Interviewer: What surface does the binder cover?

Designer: It covers a helical face and neighbouring loops of a bacterial PIN domain-containing protein, where hydrophobic and charged side chains mingle. All structures and outcomes here come from prediction rather than measurement, so real binding may differ.

Interviewer: The target sequence is: MKHSVLLDTSFFIRLLNDEDPLHLNAVGYFKYFLENEIALKISTISIAEYCVLGELDDLPLKNVQIVPFNLKDAEKTGEFAKIIFTENKINVEKLSPRAIIPNDSKLFAQSDLDKTISHFVTSDVRSKNTLALLKKGTNPKFDIISIDVQYTETFGILDL

The starting minibinder, of 63 residues, is: MSMDRKIVKLMVSYIALEKPGSPLEEVLEDAYNLLLKAGGVSEEEKDVFYEEMKKFLEELAKQ

Here is the predicted structure of the unmutated complex.
Amino acid sequence: MKHSVLLDTSFFIRLLNDEDPLHLNAVGYFKYFLENEIALKISTISIAEYCVLGELDDLPLKNVQIVPFNLKDAEKTGEFAKIIFTENKINVEKLSPRAIIPNDSKLFAQSDLDKTISHFVTSDVRSKNTLALLKKGTNPKFDIISIDVQYTETFGILDL
Amino acid sequence: MSMDRKIVKLMVSYIALEKPGSPLEEVLEDAYNLLLKAGGVSEEEKDVFYEEMKKFLEELAKQ
């Protein structure tokens, strides 16, 4: 039974900036997850991304579990990136050893390896397309919530 | 607070938006019960929560 979500950098940027057009959407999802006792997780990768312009102390880490990116995550990231490149018609054999691994591949690997994670939650609408490419070569056990859709629509909550 | 104060303020203000025209006390009670259930505030923090969030909502109402 899956009981957690992985929230990425873009979610926290929207959550923590009340002038952001998706701010209320992000707050609504956060409240919904709390109400339904869904555990909240953040990758150390997403923390690193946030800290490019933000500060660690901005993040609500008392209430969001930190998940380190570890050796098994790294191995699976390579496998996922290879599938995504292949399905996107990129010749993998011509890739430089220093080729940039997309952060989606890293976060998808963490989401798939942690069996409690039902959804990867992001404001980046492109992530669904990346997952669709991955699904052509493997069967990941998580899905994506894009918060540009309000939580009431995502979870079928009507009339209130 | 057990939960980050900024997040507590976000939950309180969002609940206030869901219940326009409701007394402050109802908004605060709903927010407290949500946060207590979710582990974001403790029973020991109840008085501090009500005191601080009442001031927060009163200040928002001035804007």
């Amino acid at each position: 039974m899956k009981h957690s979500v992985l929230l990425d950098t873009s979610f926290f940027i929207r959550l923590l900036n009340d002038e952001d057009p998706l701010h209320l959407n992000a707050v609504g999802y956060f409240k919904y997850f709390l109400e339904n006792e869904i555990a909240l997780k953040i990758s150390t990768i997403s923390i690193a991304e946030y800290c490019v312009l933000g500060e660690l102390d901005d993040l609500p880490l008392k209430n969001v579990q930190i998940v380190p990116f570890n050796l098994k995550d790294a191995e699976k990231t390579g496998e996922f990136a290879k599938i995504i490149f292949t399905e996107n018609k990129i010749n993998v054999e011509k890739l430089s050893p220093r080729a940039i691994i997309p952060n989606d591949s890293k976060l998808f690997a963490q989401s798939d390896l942690d069996k409690t994670i039902s959804h990867f939650v992001t404001s980046d609408v492109r992530s669904k397309n990346t997952l669709a490419l991955l699904k052509k070569g493997t069967n990941p056990k998580f899905d994506i919530i894009s918060i540009d859709v309000q939580y009431t629509e995502t979870f079928g909550i009507l009339d209130l | 607070m057990s939960m980050d104060r900024k997040i507590v303020k976000l939950m309180v203000s969002y609940i206030a938006l869901e219940k326009p025209g409701s007394p402050l006390e109802e908004v605060l009670e709903d927010a407290y019960n949500l946060l207590l259930k979710a582990g974001g505030v403790s029973e020991e923090e109840k008085d501090v929560f009500y005191e601080e969030m009442k001031k927060f909502l009163e200040e928002l109402a001035k804007q």

Our template is always the best design so far. Does M1A+I15Y at least match it?

Designer: No, it is predicted to fall far short. Binder Met1 only grazes target Lys62, while binder Ile15 rests against target Lys31. The variant has no reliable placement, and neither mutation can be blamed alone.

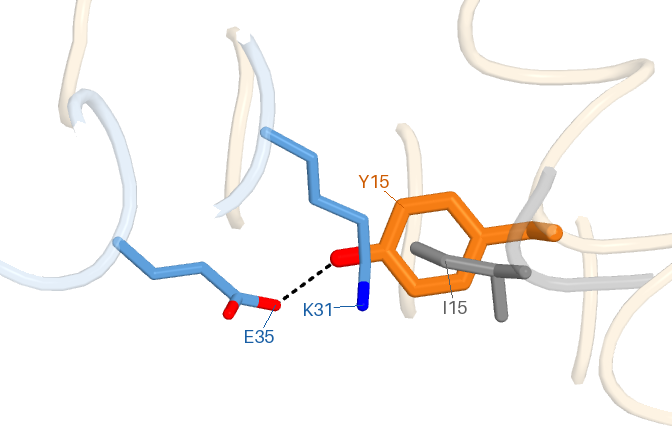
I15Y is shown by target Lys31 and Glu35, with the old side chain gray, the new one orange and target residues blue. Dashes in these pictures mark polar contacts in a single prediction; the text counts only contacts that most of the models share.

Interviewer: Does K6E make the binder less effective?

Designer: Yes, predicted binding is far weaker. Binder Lys6 lies against target Leu16 and hydrogen-bonds to its backbone. Glutamate cannot donate that bond, which may be why no convincing complex emerges.

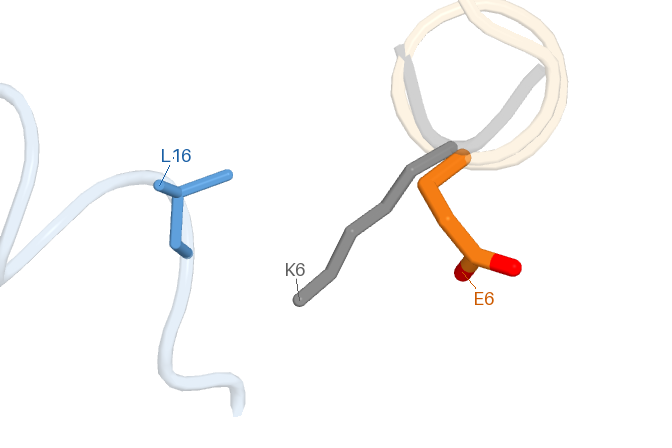
K6E is overlaid on the template's pose beside target Leu16.

Interviewer: Would binding suffer with G40Y?

Designer: No, it is predicted to improve greatly, and this becomes the template. In a binder loop, Gly40 makes no lasting contact, whereas tyrosine reaches target Lys62 and Asn63. Its ring probably covers surface that glycine leaves bare. A few packing contacts shift or disappear elsewhere, and binder Asp4 gains a salt bridge to target Lys62.

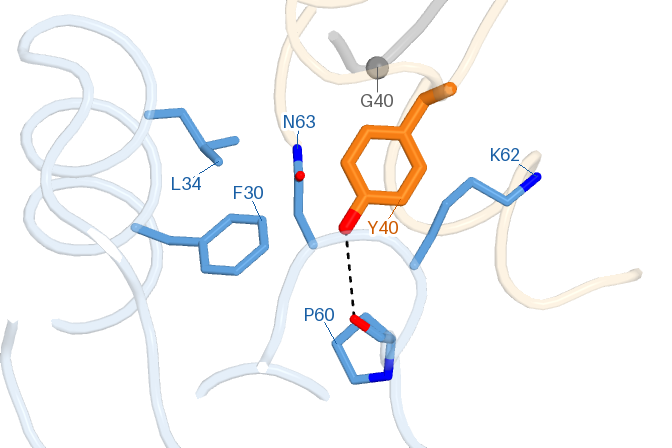
G40Y is shown among target Phe30, Leu34, Pro60, Lys62 and Asn63.

Interviewer: Does M11V clear that new bar?

Designer: No, its predicted binding falls short. Met11, on the binder's first helix, touches target Phe30 and Lys31, but valine keeps only Phe30. It probably lacks the reach.

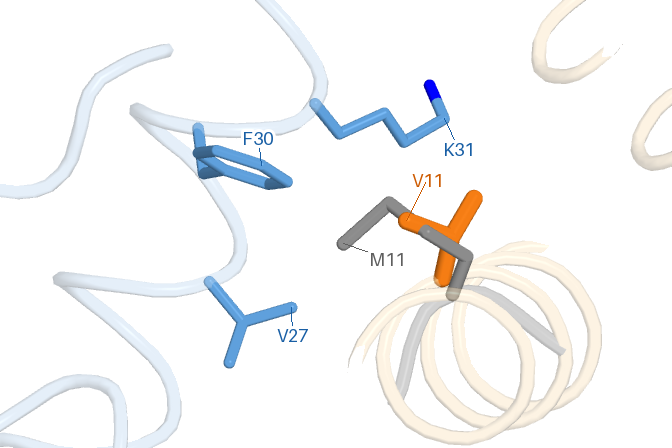
M11V is shown with target Val27, Phe30 and Lys31.

Interviewer: Is the binder less effective with M11Q+A38I?

Designer: Yes, far less in the prediction, with no dependable pose. Glutamine makes binder position 11 polar beside target Phe30. Binder Ala38 sits against target Leu34, its backbone hydrogen-bonded to target Asn63, so isoleucine might crowd it. Either mutation could be responsible.

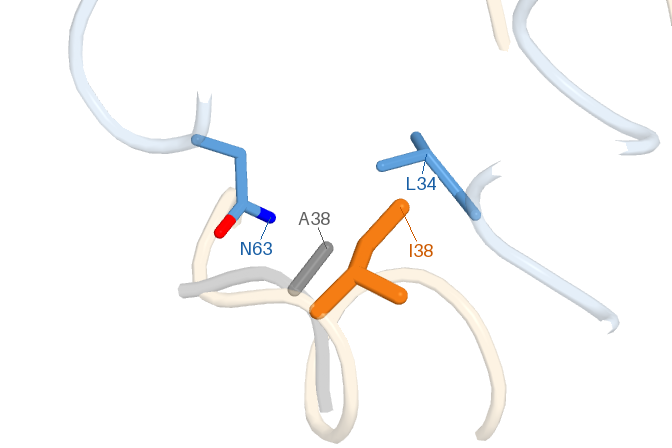
A38I is overlaid on the template's pose near target Leu34 and Asn63.

Interviewer: Would S2I hurt binding?

Designer: No, binding is expected to improve, so the template takes it. Binder Ser2 has no stable contact, while Ile2 makes a backbone hydrogen bond to target Lys62. Binder Tyr40 adds packing against target Phe30, Leu34 and Pro60, though binder Asp4 loses its salt bridge. The benefit may come from how the binder settles, since the new side chain shows no packing itself.

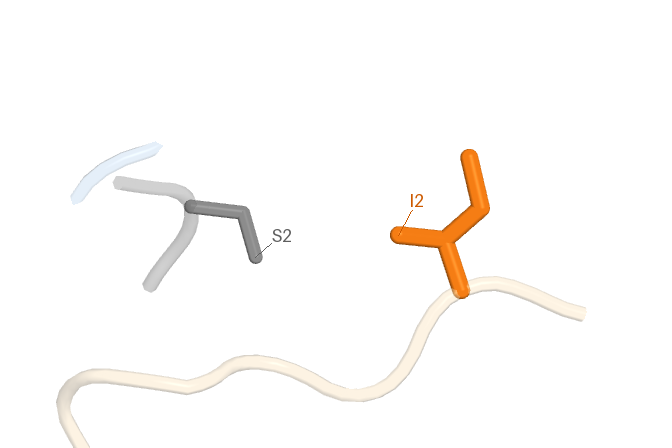
S2I is shown with the previous binder overlaid on the new pose.

Interviewer: Is L17S+L34F at least as good as this template?

Designer: No, it is predicted to bind less well. Serine gives up binder Leu17's contact with target Leu24. On the binder's second helix, Phe34 keeps leucine's contacts with target Leu34 and Glu35 and adds Lys31. Lost hydrophobic packing may outweigh that addition, but this round cannot separate the mutations.

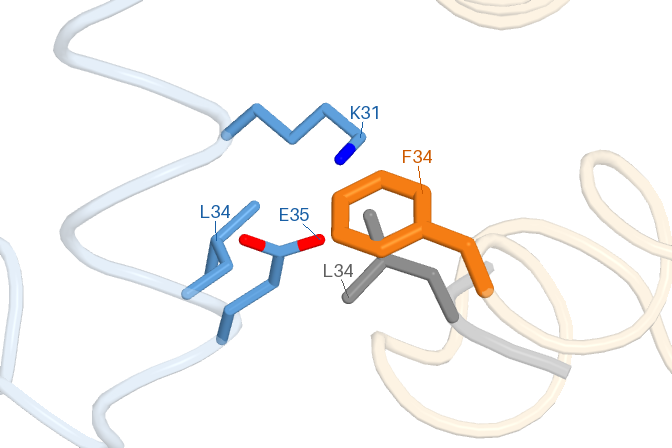
L34F is shown against target Lys31, Leu34 and Glu35.

Interviewer: Does Y14E weaken the binder?

Designer: Yes, predicted binding drops sharply. Binder Tyr14 spans target Leu24, Val27, Gly28 and Lys31, while glutamate reaches only Val27 and Lys31. Binder Leu17 also loses target Leu24. Glycine leaves an open spot on the target helix that probably suits a broad ring.

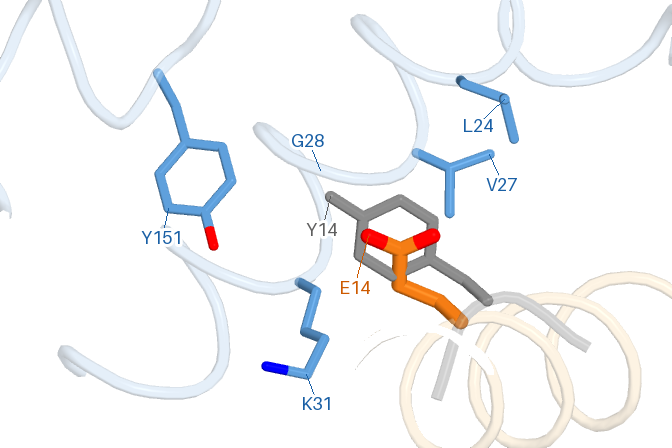
Y14E is shown with target Leu24, Val27, Gly28 and Lys31.

Interviewer: Would binding suffer with Y14L?

Designer: Yes, a large loss is predicted. Leucine gives up the same contacts as glutamate despite being hydrophobic. That suggests the missing ring, more than added charge, explains both rounds.

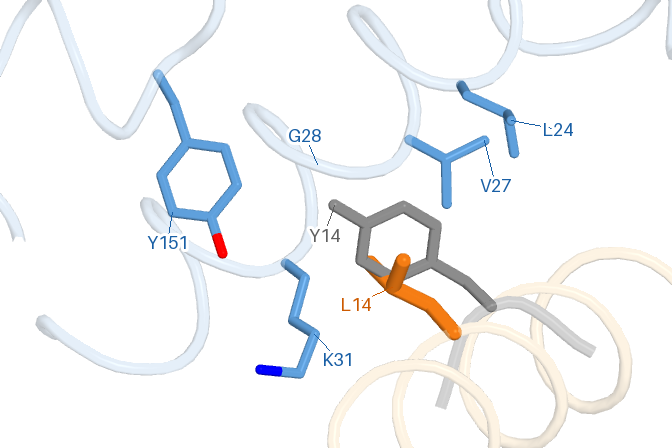
Y14L is shown with target Leu24, Val27, Gly28 and Lys31.

Interviewer: Does M11F measure up to the template?

Designer: No, its modelled binding is far worse. Phenylalanine keeps methionine's contacts with target Phe30 and Lys31 and adds target Leu34, which binder Tyr40 loses. The contacts alone don't explain so large a drop. Taken with valine, it hints that this site needs both length and flexibility.

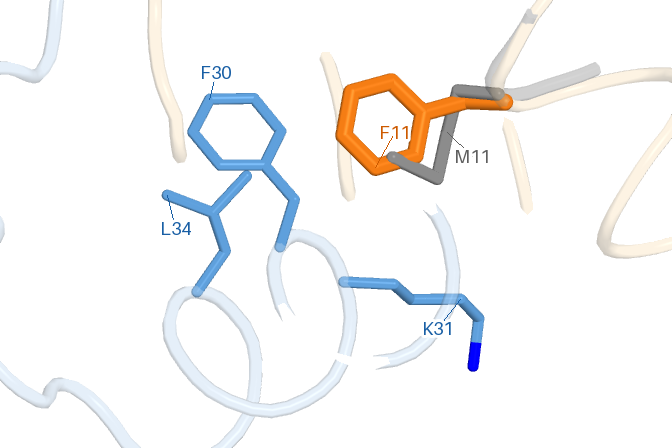
M11F is shown beside target Phe30, Lys31 and Leu34.

Interviewer: Does K6W leave the binder less effective?

Designer: Yes, much less, by prediction. Tryptophan still touches target Leu16 and adds Pro60, but trades lysine's hydrogen bond to the Leu16 backbone for one to target Asp58's backbone. Binder Ile7 loses target Pro60, and binder Tyr40 loses target Phe30 and its bond to Asn63. Both replacements here remove lysine's bond, suggesting that it matters.

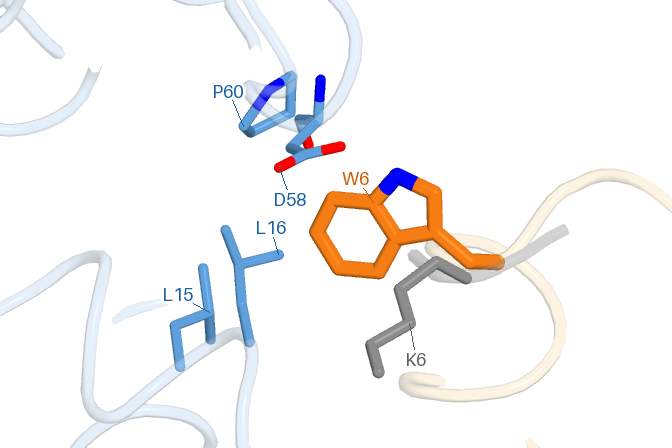
K6W is shown among target Leu15, Leu16, Asp58 and Pro60.

Interviewer: Would L34N+A38L harm binding?

Designer: Yes, severely in the prediction, which leaves the binder's position uncertain. In the template, binder Leu34 and Ala38 both meet target Leu34. Asparagine could weaken that hydrophobic patch and the larger leucine could overfill it, but their shares are unknown.

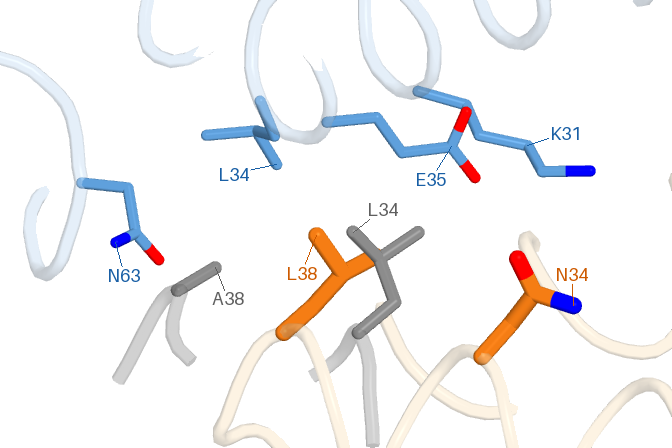
L34N+A38L is shown near target Lys31, Leu34, Glu35 and Asn63.

Interviewer: Does E18F+Y40T clear the bar?

Designer: No, it is predicted to miss widely, without a trustworthy pose. Binder Glu18 forms a salt bridge with target Lys31, which phenylalanine cannot do. Binder Tyr40 packs broadly and hydrogen-bonds to the backbones of target Pro60 and Asn63, probably beyond threonine's reach. Either loss could matter.

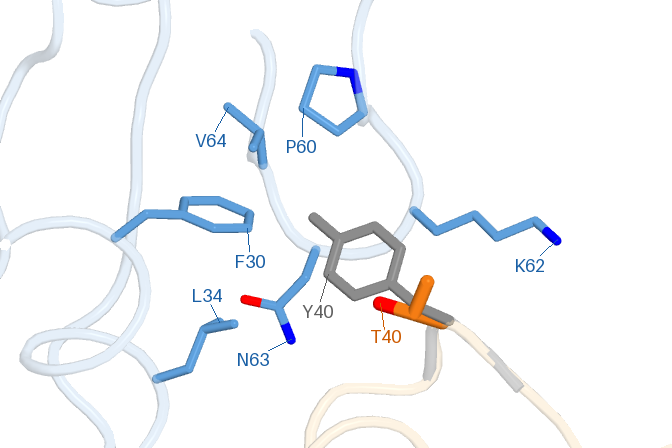
Y40T is overlaid on the template's pose among target Phe30, Leu34, Pro60, Lys62 and Asn63.

Interviewer: Does V8S+L10I make the binder less effective?

Designer: No, it is predicted to be more effective, and both mutations join the template. Neither valine nor serine at binder position 8 holds a target contact. Binder Leu10 touches target Leu15 and Val27, whereas Ile10 touches Leu16, His23 and Val27. That repacking may help, though a contribution from serine cannot be excluded.

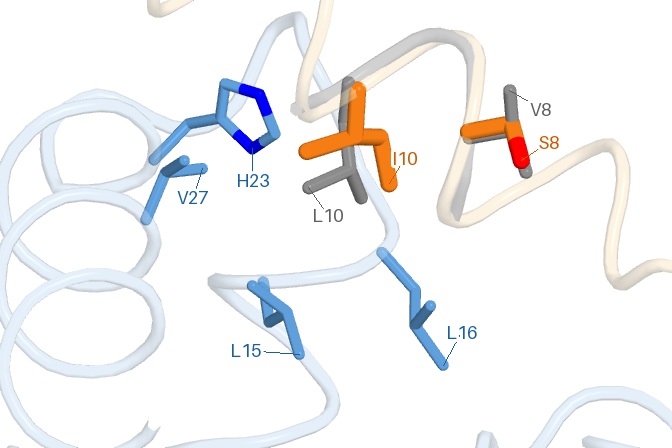
V8S+L10I is shown with target Leu15, Leu16, His23 and Val27.

Interviewer: Would binding suffer with I10Y+L34Y?

Designer: Yes, it is expected to suffer greatly, and no clear pose emerges. Binder Ile10 nestles against target Leu16, His23 and Val27, and binder Leu34 against target Lys31, Leu34 and Glu35. Tyrosine may be too bulky at either site.

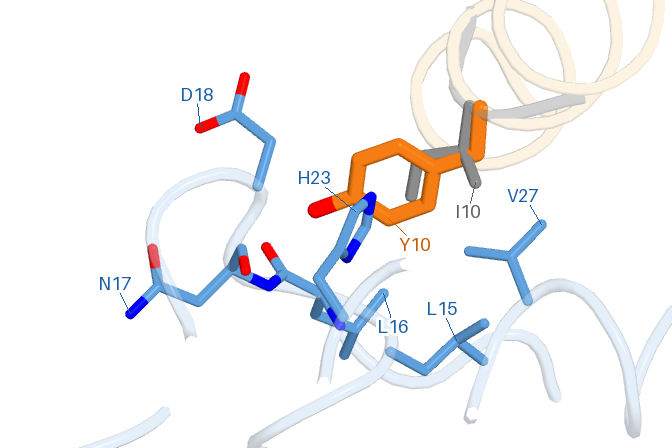
I10Y is overlaid on the template's pose near target Leu15, Leu16, His23 and Val27.

Interviewer: Can I10W+L34R match the template?

Designer: No, its predicted binding is far poorer, again without a reliable placement. Tryptophan might crowd the space binder Ile10 fills, while arginine puts a charge where leucine meets target Leu34. Neither effect is isolated.

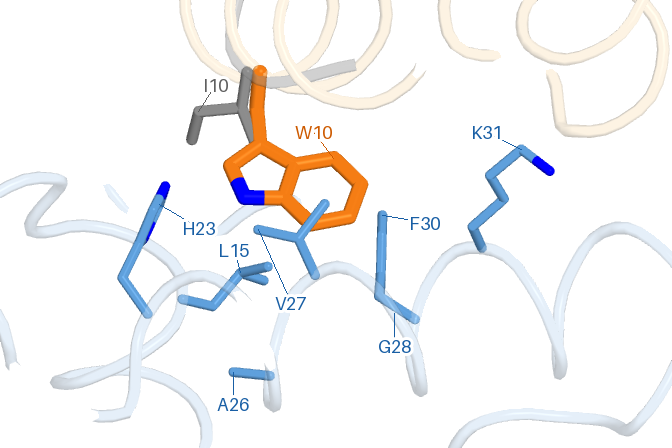
I10W is overlaid on the template's pose near target Leu15, His23, Val27 and Phe30.

Interviewer: Which design ranks highest overall?

Designer: The one carrying S2I+V8S+L10I+G40Y, which has a confidently modelled interface and is predicted to bind far better than the start.

Its sequence is: MIMDRKISKIMVSYIALEKPGSPLEEVLEDAYNLLLKAGYVSEEEKDVFYEEMKKFLEELAKQ

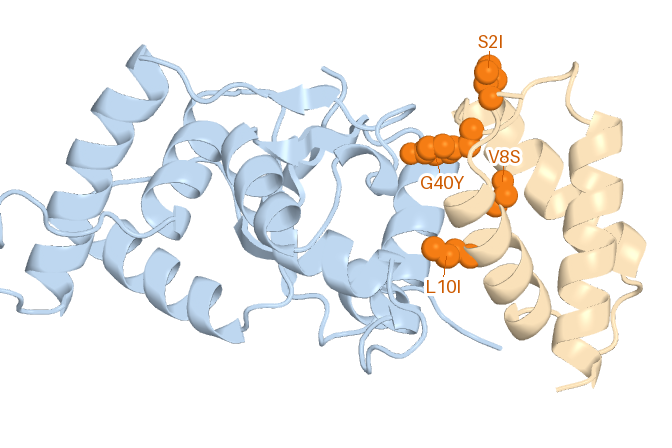
The whole final complex shows the target in pale blue, the binder in pale orange and side chains that differ from the start as orange spheres.

Interviewer: What does this target want from a binder?

Designer: On the binder's first helix, the predictions favor Lys6 bonding to target Leu16's backbone, aliphatic Ile7 and Ile10, flexible Met11 against target Phe30, and Tyr14's ring over target Gly28. The best design also keeps Leu17 on target Leu24 and Glu18 paired with target Lys31.

On the second helix, they favor hydrophobic Leu34 and small Ala38, though that evidence comes from paired mutations, and binder Lys37 pairs with target Glu37. In the binder's loops, they favor Ile2 and especially Tyr40, which combines aromatic packing with hydrogen bonds to the target backbone.

They argue against replacing binder Lys6 with an acid or a bulky ring, removing Tyr14's ring, or making position 11 short or aromatic. Less certainly, they discourage large side chains at binder positions 10 and 38.